# Nanobody design against the transcriptional regulator HspR

The target was HspR, a putative chaperone locus transcriptional regulator from Actinomycetes.

Target sequence: MSPSDVDPAQGVYGISVAADLVGMDPQSLRAYERRGLLDPARTGGGTRRYSSDDLARLQRIGHLLAAGLNLAGIARVLELETENARLRAALELTQAADVKPPPRPDRPRATD

Starting nanobody, numbered sequentially along the chain: EVQLVESGGGLVQAGGSLRLFCAASGFTVSSYLTSWLRQAPGKRREWVALIDASGGKDYADSVKDRFTISRDNAKNTVSLQMNSLKPEDTAIYFCARAERPYPSLFGRQSYYWGQGTQVTVSS

However plausible they seem, all structures and binding effects here were computed, not measured.

## 1. S31L + P103W

The calculation disfavored S31L + P103W relative to the starting nanobody, which remained the working design. S31 in CDR1 had only grazed target A9, while P103 in CDR3 had rested against target A85. The candidate could not be placed reliably. Tryptophan may have been too bulky beside the target helix, but the two replacements were not tested separately.

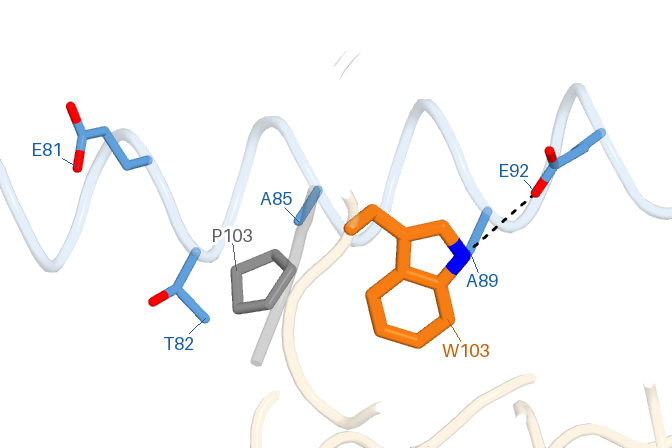
P103W near target E81, T82, A85, A89 and E92, with the old side chain gray, the new one orange and target residues blue. In every panel, a dashed line is a polar contact in that particular model; the discussion ignores those that don't recur across predictions.

## 2. Y32K + Q109K

Y32K + Q109K was disfavored. Y32 in CDR1 had hydrogen-bonded to target D7 and lain against A9, and Q109 in CDR3 had made a backbone hydrogen bond to target E92. Lysines might seem suitable near these acids, yet no dependable pose emerged. Opposite charge was perhaps a poor substitute for the fit of the tyrosine.

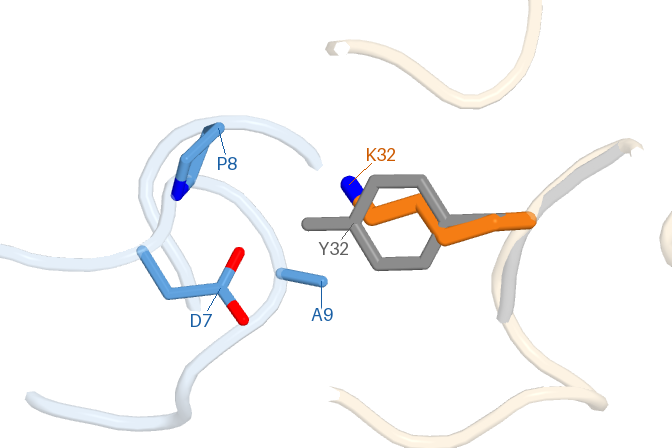
Y32K beside target D7, P8 and A9, with the candidate laid onto the earlier pose.

## 3. D52E + G56W

The CDR2 pair D52E + G56W was also disfavored. Binder D52 had formed a salt bridge with target R86, which binder G56 scarcely reached. The new contacts were uncertain. Glutamate preserved the charge, so its extra length or the bulk of the nearby tryptophan may have been responsible.

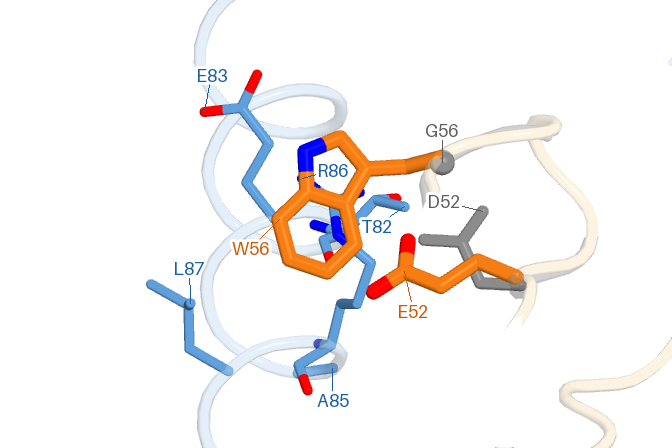
D52E + G56W laid onto the earlier pose, near target T82, E83 and R86.

## 4. G56R + P101K + L105N

G56R + P101K + L105N was favored by the calculation and became the working design.

In CDR3, P101 had simply leaned on target P8 and D53. In a shifted pose, K101 lay against target A9 and D53, formed a salt bridge with D54, hydrogen-bonded to the backbone of D39, and bonded through its own backbone to D53. A long, positive side chain plausibly suited this acidic patch. Binder Y102 also gained contacts with target D39 and D54, and binder E99 paired with target K100.

In CDR2, R56 reached target E83 for a salt bridge, though it sat against the similarly charged target R86. In CDR3, N105 gave up the leucine's backbone hydrogen bond to target R88 and most of its contact with E81. No single replacement could be credited.

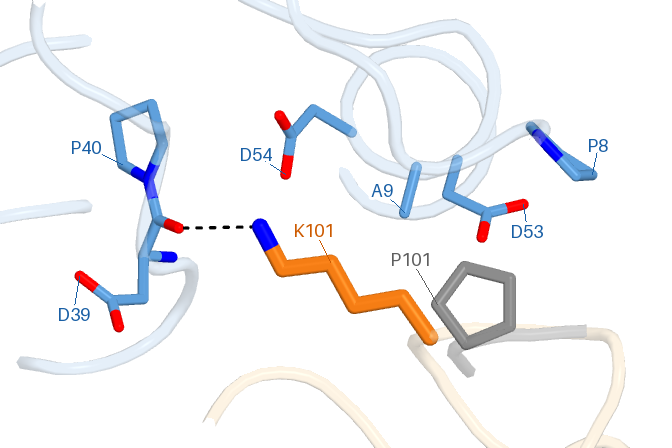
P101K among target P8, A9, D39, P40, D53 and D54.

## 5. K57E + P103M

The calculation was essentially indifferent to K57E + P103M, so neither replacement was kept. K57 in CDR2 had only brushed target R86, and glutamate found no lasting partner. M103 traded the proline's packing against target T82 and A85 for glancing contacts. Binder W113 gained target L93 while binder Y112 lost its packing against target K100, so small changes may have cancelled.

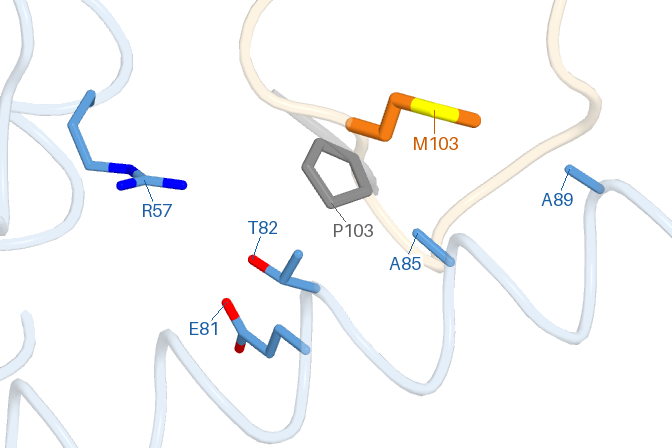
P103M near target R57, E81, T82, A85 and A89.

## 6. R56W + E99F + Y102V

R56W + E99F + Y102V was strongly disfavored, and no trustworthy pose was found. The replacements removed the charges that had paired with target E83 and K100. They also removed the CDR3 tyrosine that had nestled among target L38, D53, D54 and R57, hydrogen-bonding to D54 and the backbone of D39. Valine offered neither its reach nor its hydroxyl, which probably contributed.

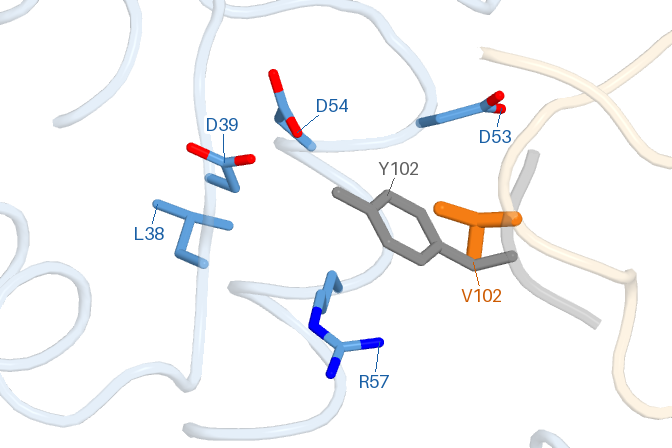
Y102V beside target L38, D39, D53, D54 and R57.

## 7. S31N + Y112L

The calculation favored S31N + Y112L, and both were carried forward. N31 in CDR1 settled against target A9, where serine had held no steady contact. L112 in CDR3 let go of target K100 and P102, which the tyrosine had touched.

The pose shifted, bringing binder F27 onto target D7, binder L33 onto target R86 and binder W113 onto target L93. Binder E99 and Y111 lost their bonds to target K100, and binder W47 left target L93. The benefit may have come from this overall resettling.

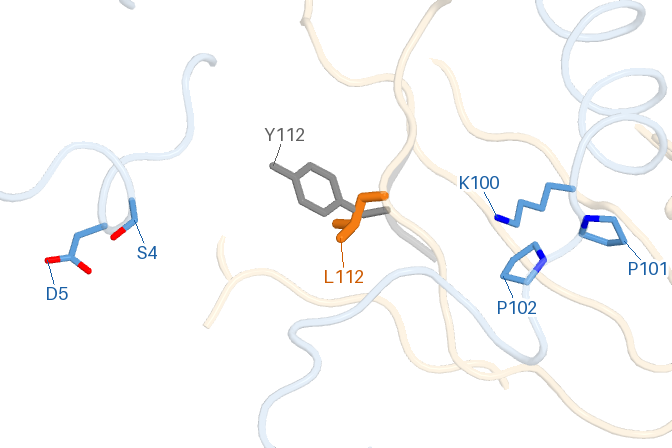
Y112L near target S4, D5, K100, P101 and P102.

## 8. L33I + D52L + F106Y

L33I + D52L + F106Y was disfavored by a wide margin, with no reliable placement. L33 in CDR1 and D52 in CDR2 had both pressed against target R86, whereas F106 in CDR3 had hardly met target R88. Leucine could not maintain the aspartate's salt bridge, a likely cost, although the different branching of isoleucine may also have mattered.

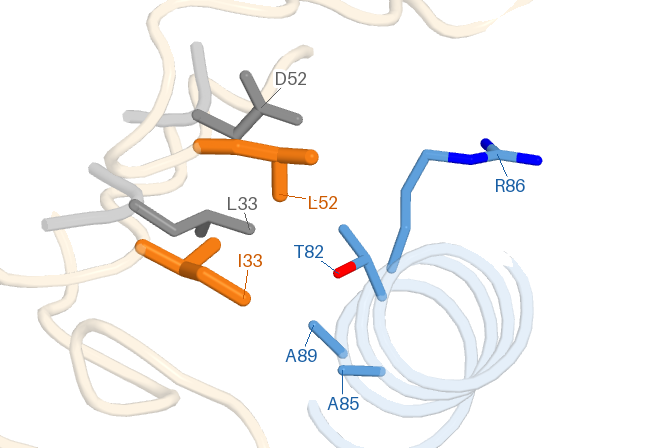
D52L + L33I near target T82, A85, R86 and A89.

## 9. F106S + S110E

The CDR3 pair F106S + S110E was favored and joined the working design. Where phenylalanine had merely skimmed target R88, S106 made backbone hydrogen bonds to target N84 and R88, while binder S104 and G107 lost theirs to R88. A smaller side chain may have let the loop lie differently along the helix.

E110, like the serine before it, had no stable partner, but an indirect contribution remained possible. Binder W47 regained target L93, and binder R108 approached the like charge of target R88.

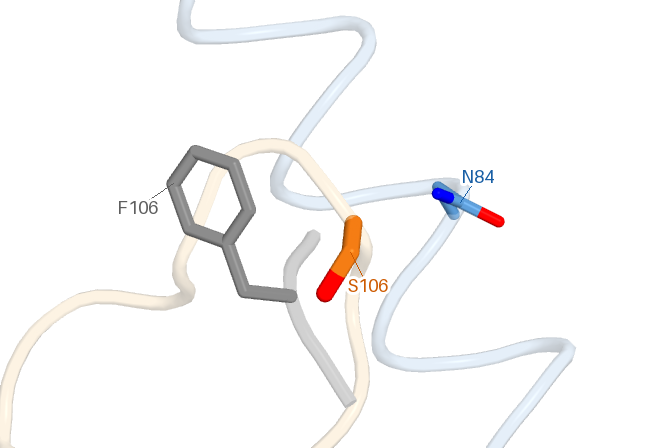
F106S beside target N84, with the earlier binder laid onto the new pose.

## 10. D52P + S106G

The calculation strongly disfavored D52P + S106G and left its pose unresolved. Proline removed the charge that had paired with target R86 and restricted the CDR2 backbone. Glycine could in principle have kept the backbone bonds to target N84 and R88, but may have made CDR3 too flexible.

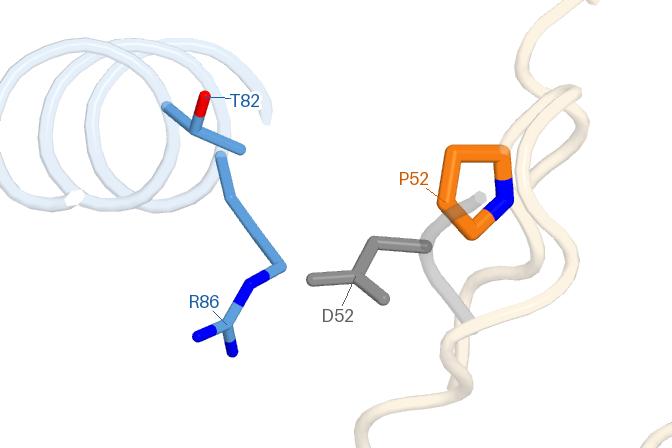
D52P near target T82 and R86.

## 11. F27R + P103R

F27R + P103R was heavily disfavored. F27 in CDR1 had lain against target D7, and binder P103 against target E81, T82 and A85. Despite acids at both sites, the arginines produced no credible pose. The shapes of the original rings may have mattered more than the chance of new salt bridges.

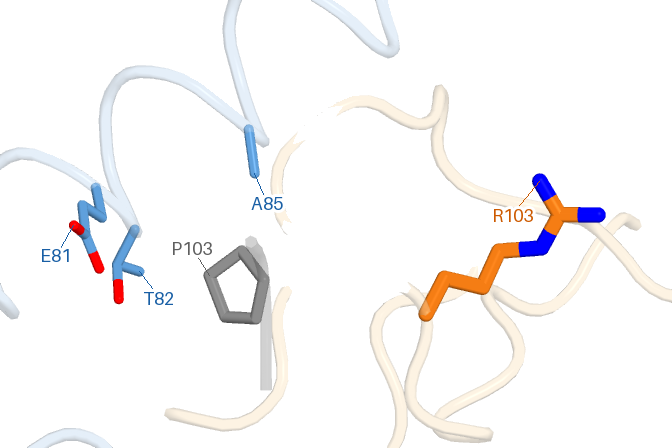
P103R laid onto the earlier pose, beside target E81, T82 and A85.

## 12. L33Y + L112D

L33Y + L112D was strongly disfavored. Binder Y33 still touched target R86, but binder L50 lost its packing there, binder D58 lost its salt bridge to that arginine, and binder P103 left target T82. The larger ring may have disturbed its neighbors. D112 also gave up the contact that binder L112 had by then made with target M1.

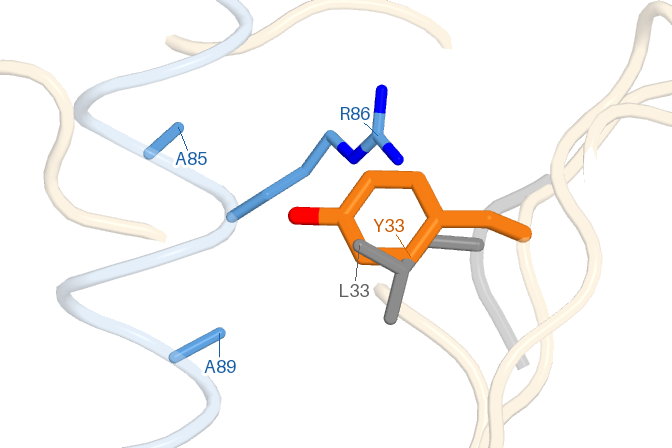
L33Y beside target A85, R86 and A89.

## 13. N31S + L33H + Y102F

The calculation sharply disfavored N31S + L33H + Y102F, which could not be positioned with confidence. Binder N31 had contacted target A9, and binder L33 target R86. F102 kept an aromatic ring but lacked the hydroxyl for hydrogen bonding near target D39 and D54. That loss was a plausible cause, inseparable here from the two CDR1 replacements.

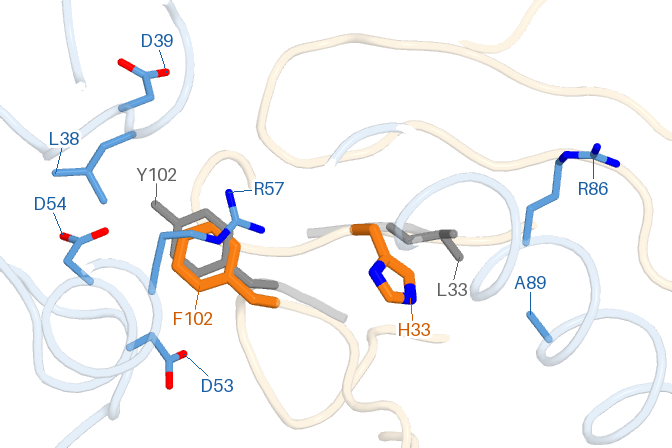
Y102F + L33H with target L38, D39, D53, D54, R57 and R86.

## 14. S35Y + D52I

S35Y + D52I was greatly disfavored. S35 in CDR1 had been just within reach of target L93, and binder D52 had paired with target R86. The candidate adopted a different pose, with Y35 hydrogen-bonded to target Y13 and I52 against target V17, D20 and L21. These new contacts apparently did not compensate for abandoning the earlier arrangement.

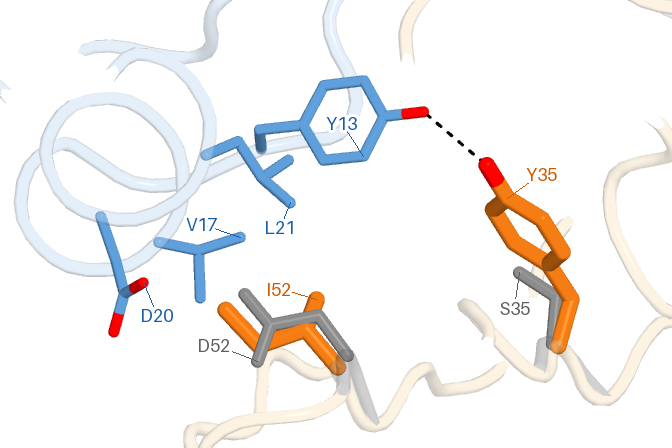
D52I + S35Y near target Y13, V17, D20 and L21, with the earlier binder laid onto the new pose.

## 15. L33G + Y111W

The calculation strongly disfavored L33G + Y111W. W111 in CDR3 covered target A89 and L93 as tyrosine had, whereas G33 had no side chain to lay against target R86. Binder F27 also lost target D7, and binder S106 its bond to target N84. The contacts pointed toward the missing leucine, without clearing the tryptophan.

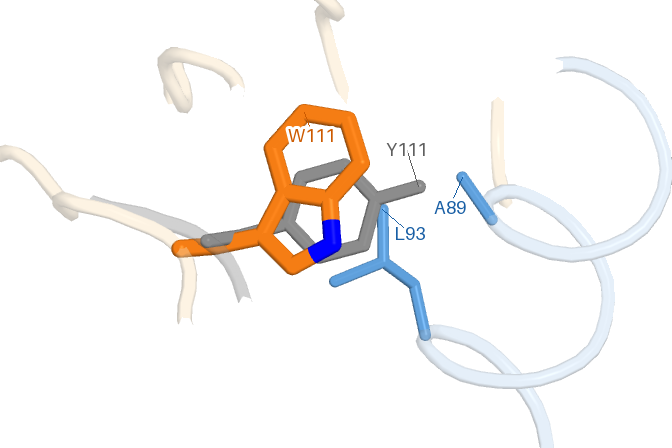
Y111W beside target A89 and L93.

## 16. L50K + D58E

L50K + D58E, both in CDR2, was heavily disfavored. L50 had flanked target R86 and D58 had formed a salt bridge with it, but neither new residue held a contact. Lysine may have been repelled by the arginine, and glutamate may have placed its charge too far out. The pose shifted, and binder L33 lost target R86 too. Gains elsewhere, including a hydrogen bond from binder S54 to target D39, seemingly fell short.

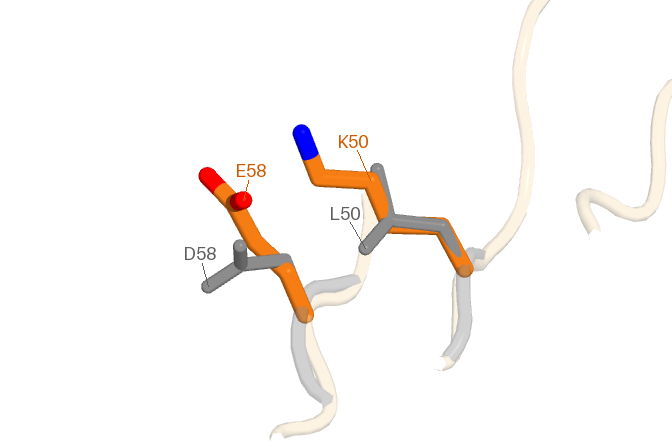
L50K + D58E, with the earlier binder laid onto the new pose.

## 17. R56K + E99R

R56K + E99R was disfavored by a large margin. Binder K56 stayed against target R86 and recovered the salt bridge to target E83 that R56 had by then lost. Position 99 in CDR3 only grazed target P8, before and after. Binder S106 lost its bond to target N84, while binder R108 moved away from the like charge of target R88. These modest changes did not explain the size of the result.

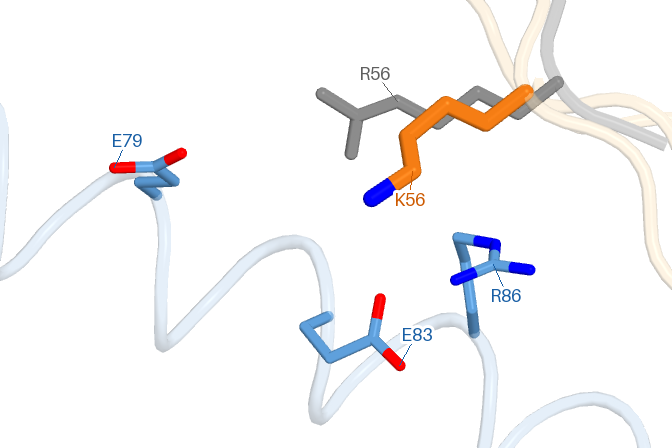
R56K near target E79, E83 and R86.

## 18. R56S + K101P + N105L

The calculation strongly disfavored R56S + K101P + N105L and gave it no dependable pose. Binder R56 had rested on target R86 and binder N105 on target E81. Proline could supply neither the lysine's salt bridge to target D54 nor a backbone NH for bonding to D53. This fitted an important role for K101, although that position was never changed alone.

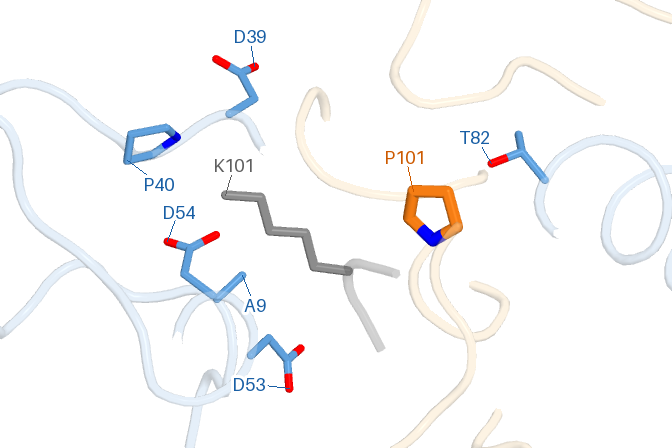
K101P laid onto the earlier pose, near target A9, D39, D53 and D54.

## The resulting design and what HspR wants from a binder

The best design was candidate 9, which carried S31N + G56R + P101K + L105N + F106S + S110E + Y112L. The calculation strongly favored it over the starting nanobody and predicted its interface with confidence.

Final sequence: EVQLVESGGGLVQAGGSLRLFCAASGFTVSNYLTSWLRQAPGKRREWVALIDASGRKDYADSVKDRFTISRDNAKNTVSLQMNSLKPEDTAIYFCARAERKYPSNSGRQEYLWGQGTQVTVSS

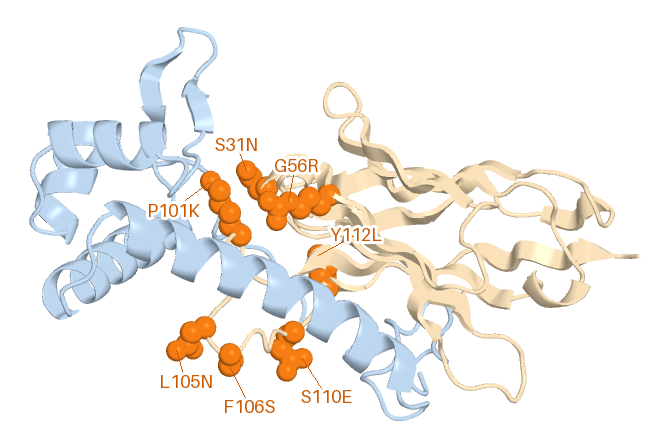
The whole final complex, with the target pale blue, the binder pale orange and side chains that differ from the start as orange spheres.

Because every candidate combined replacements, the preferences at single positions remained inferences.

Around target R86, the predictions favored leucines at binder positions 33 and 50 for packing, with short acidic side chains at 52 and 58 for salt bridges. Every candidate that altered one of these was disfavored, even when it preserved the charge.

At the acidic patch of target D39, D53 and D54, they favored a long, positive side chain at binder position 101 and a hydroxyl-bearing ring at 102, supported by a salt bridge from binder R100.

Along the target helix, they favored a small residue at binder position 106, whose backbone could reach target N84 and R88, and the hydrophobic binder residues L37, W47, Y111 and W113 around target L93. Binder F27, N31 and Y32 covered target D7 and A9.

The predictions argued against resizing the side chains that enclosed target R86, removing their negative charges, or trading well-fitted rings for positive residues merely because an acid lay nearby. At binder position 103, proline was retained and methionine appeared tolerable, whereas candidates carrying tryptophan or arginine were disfavored.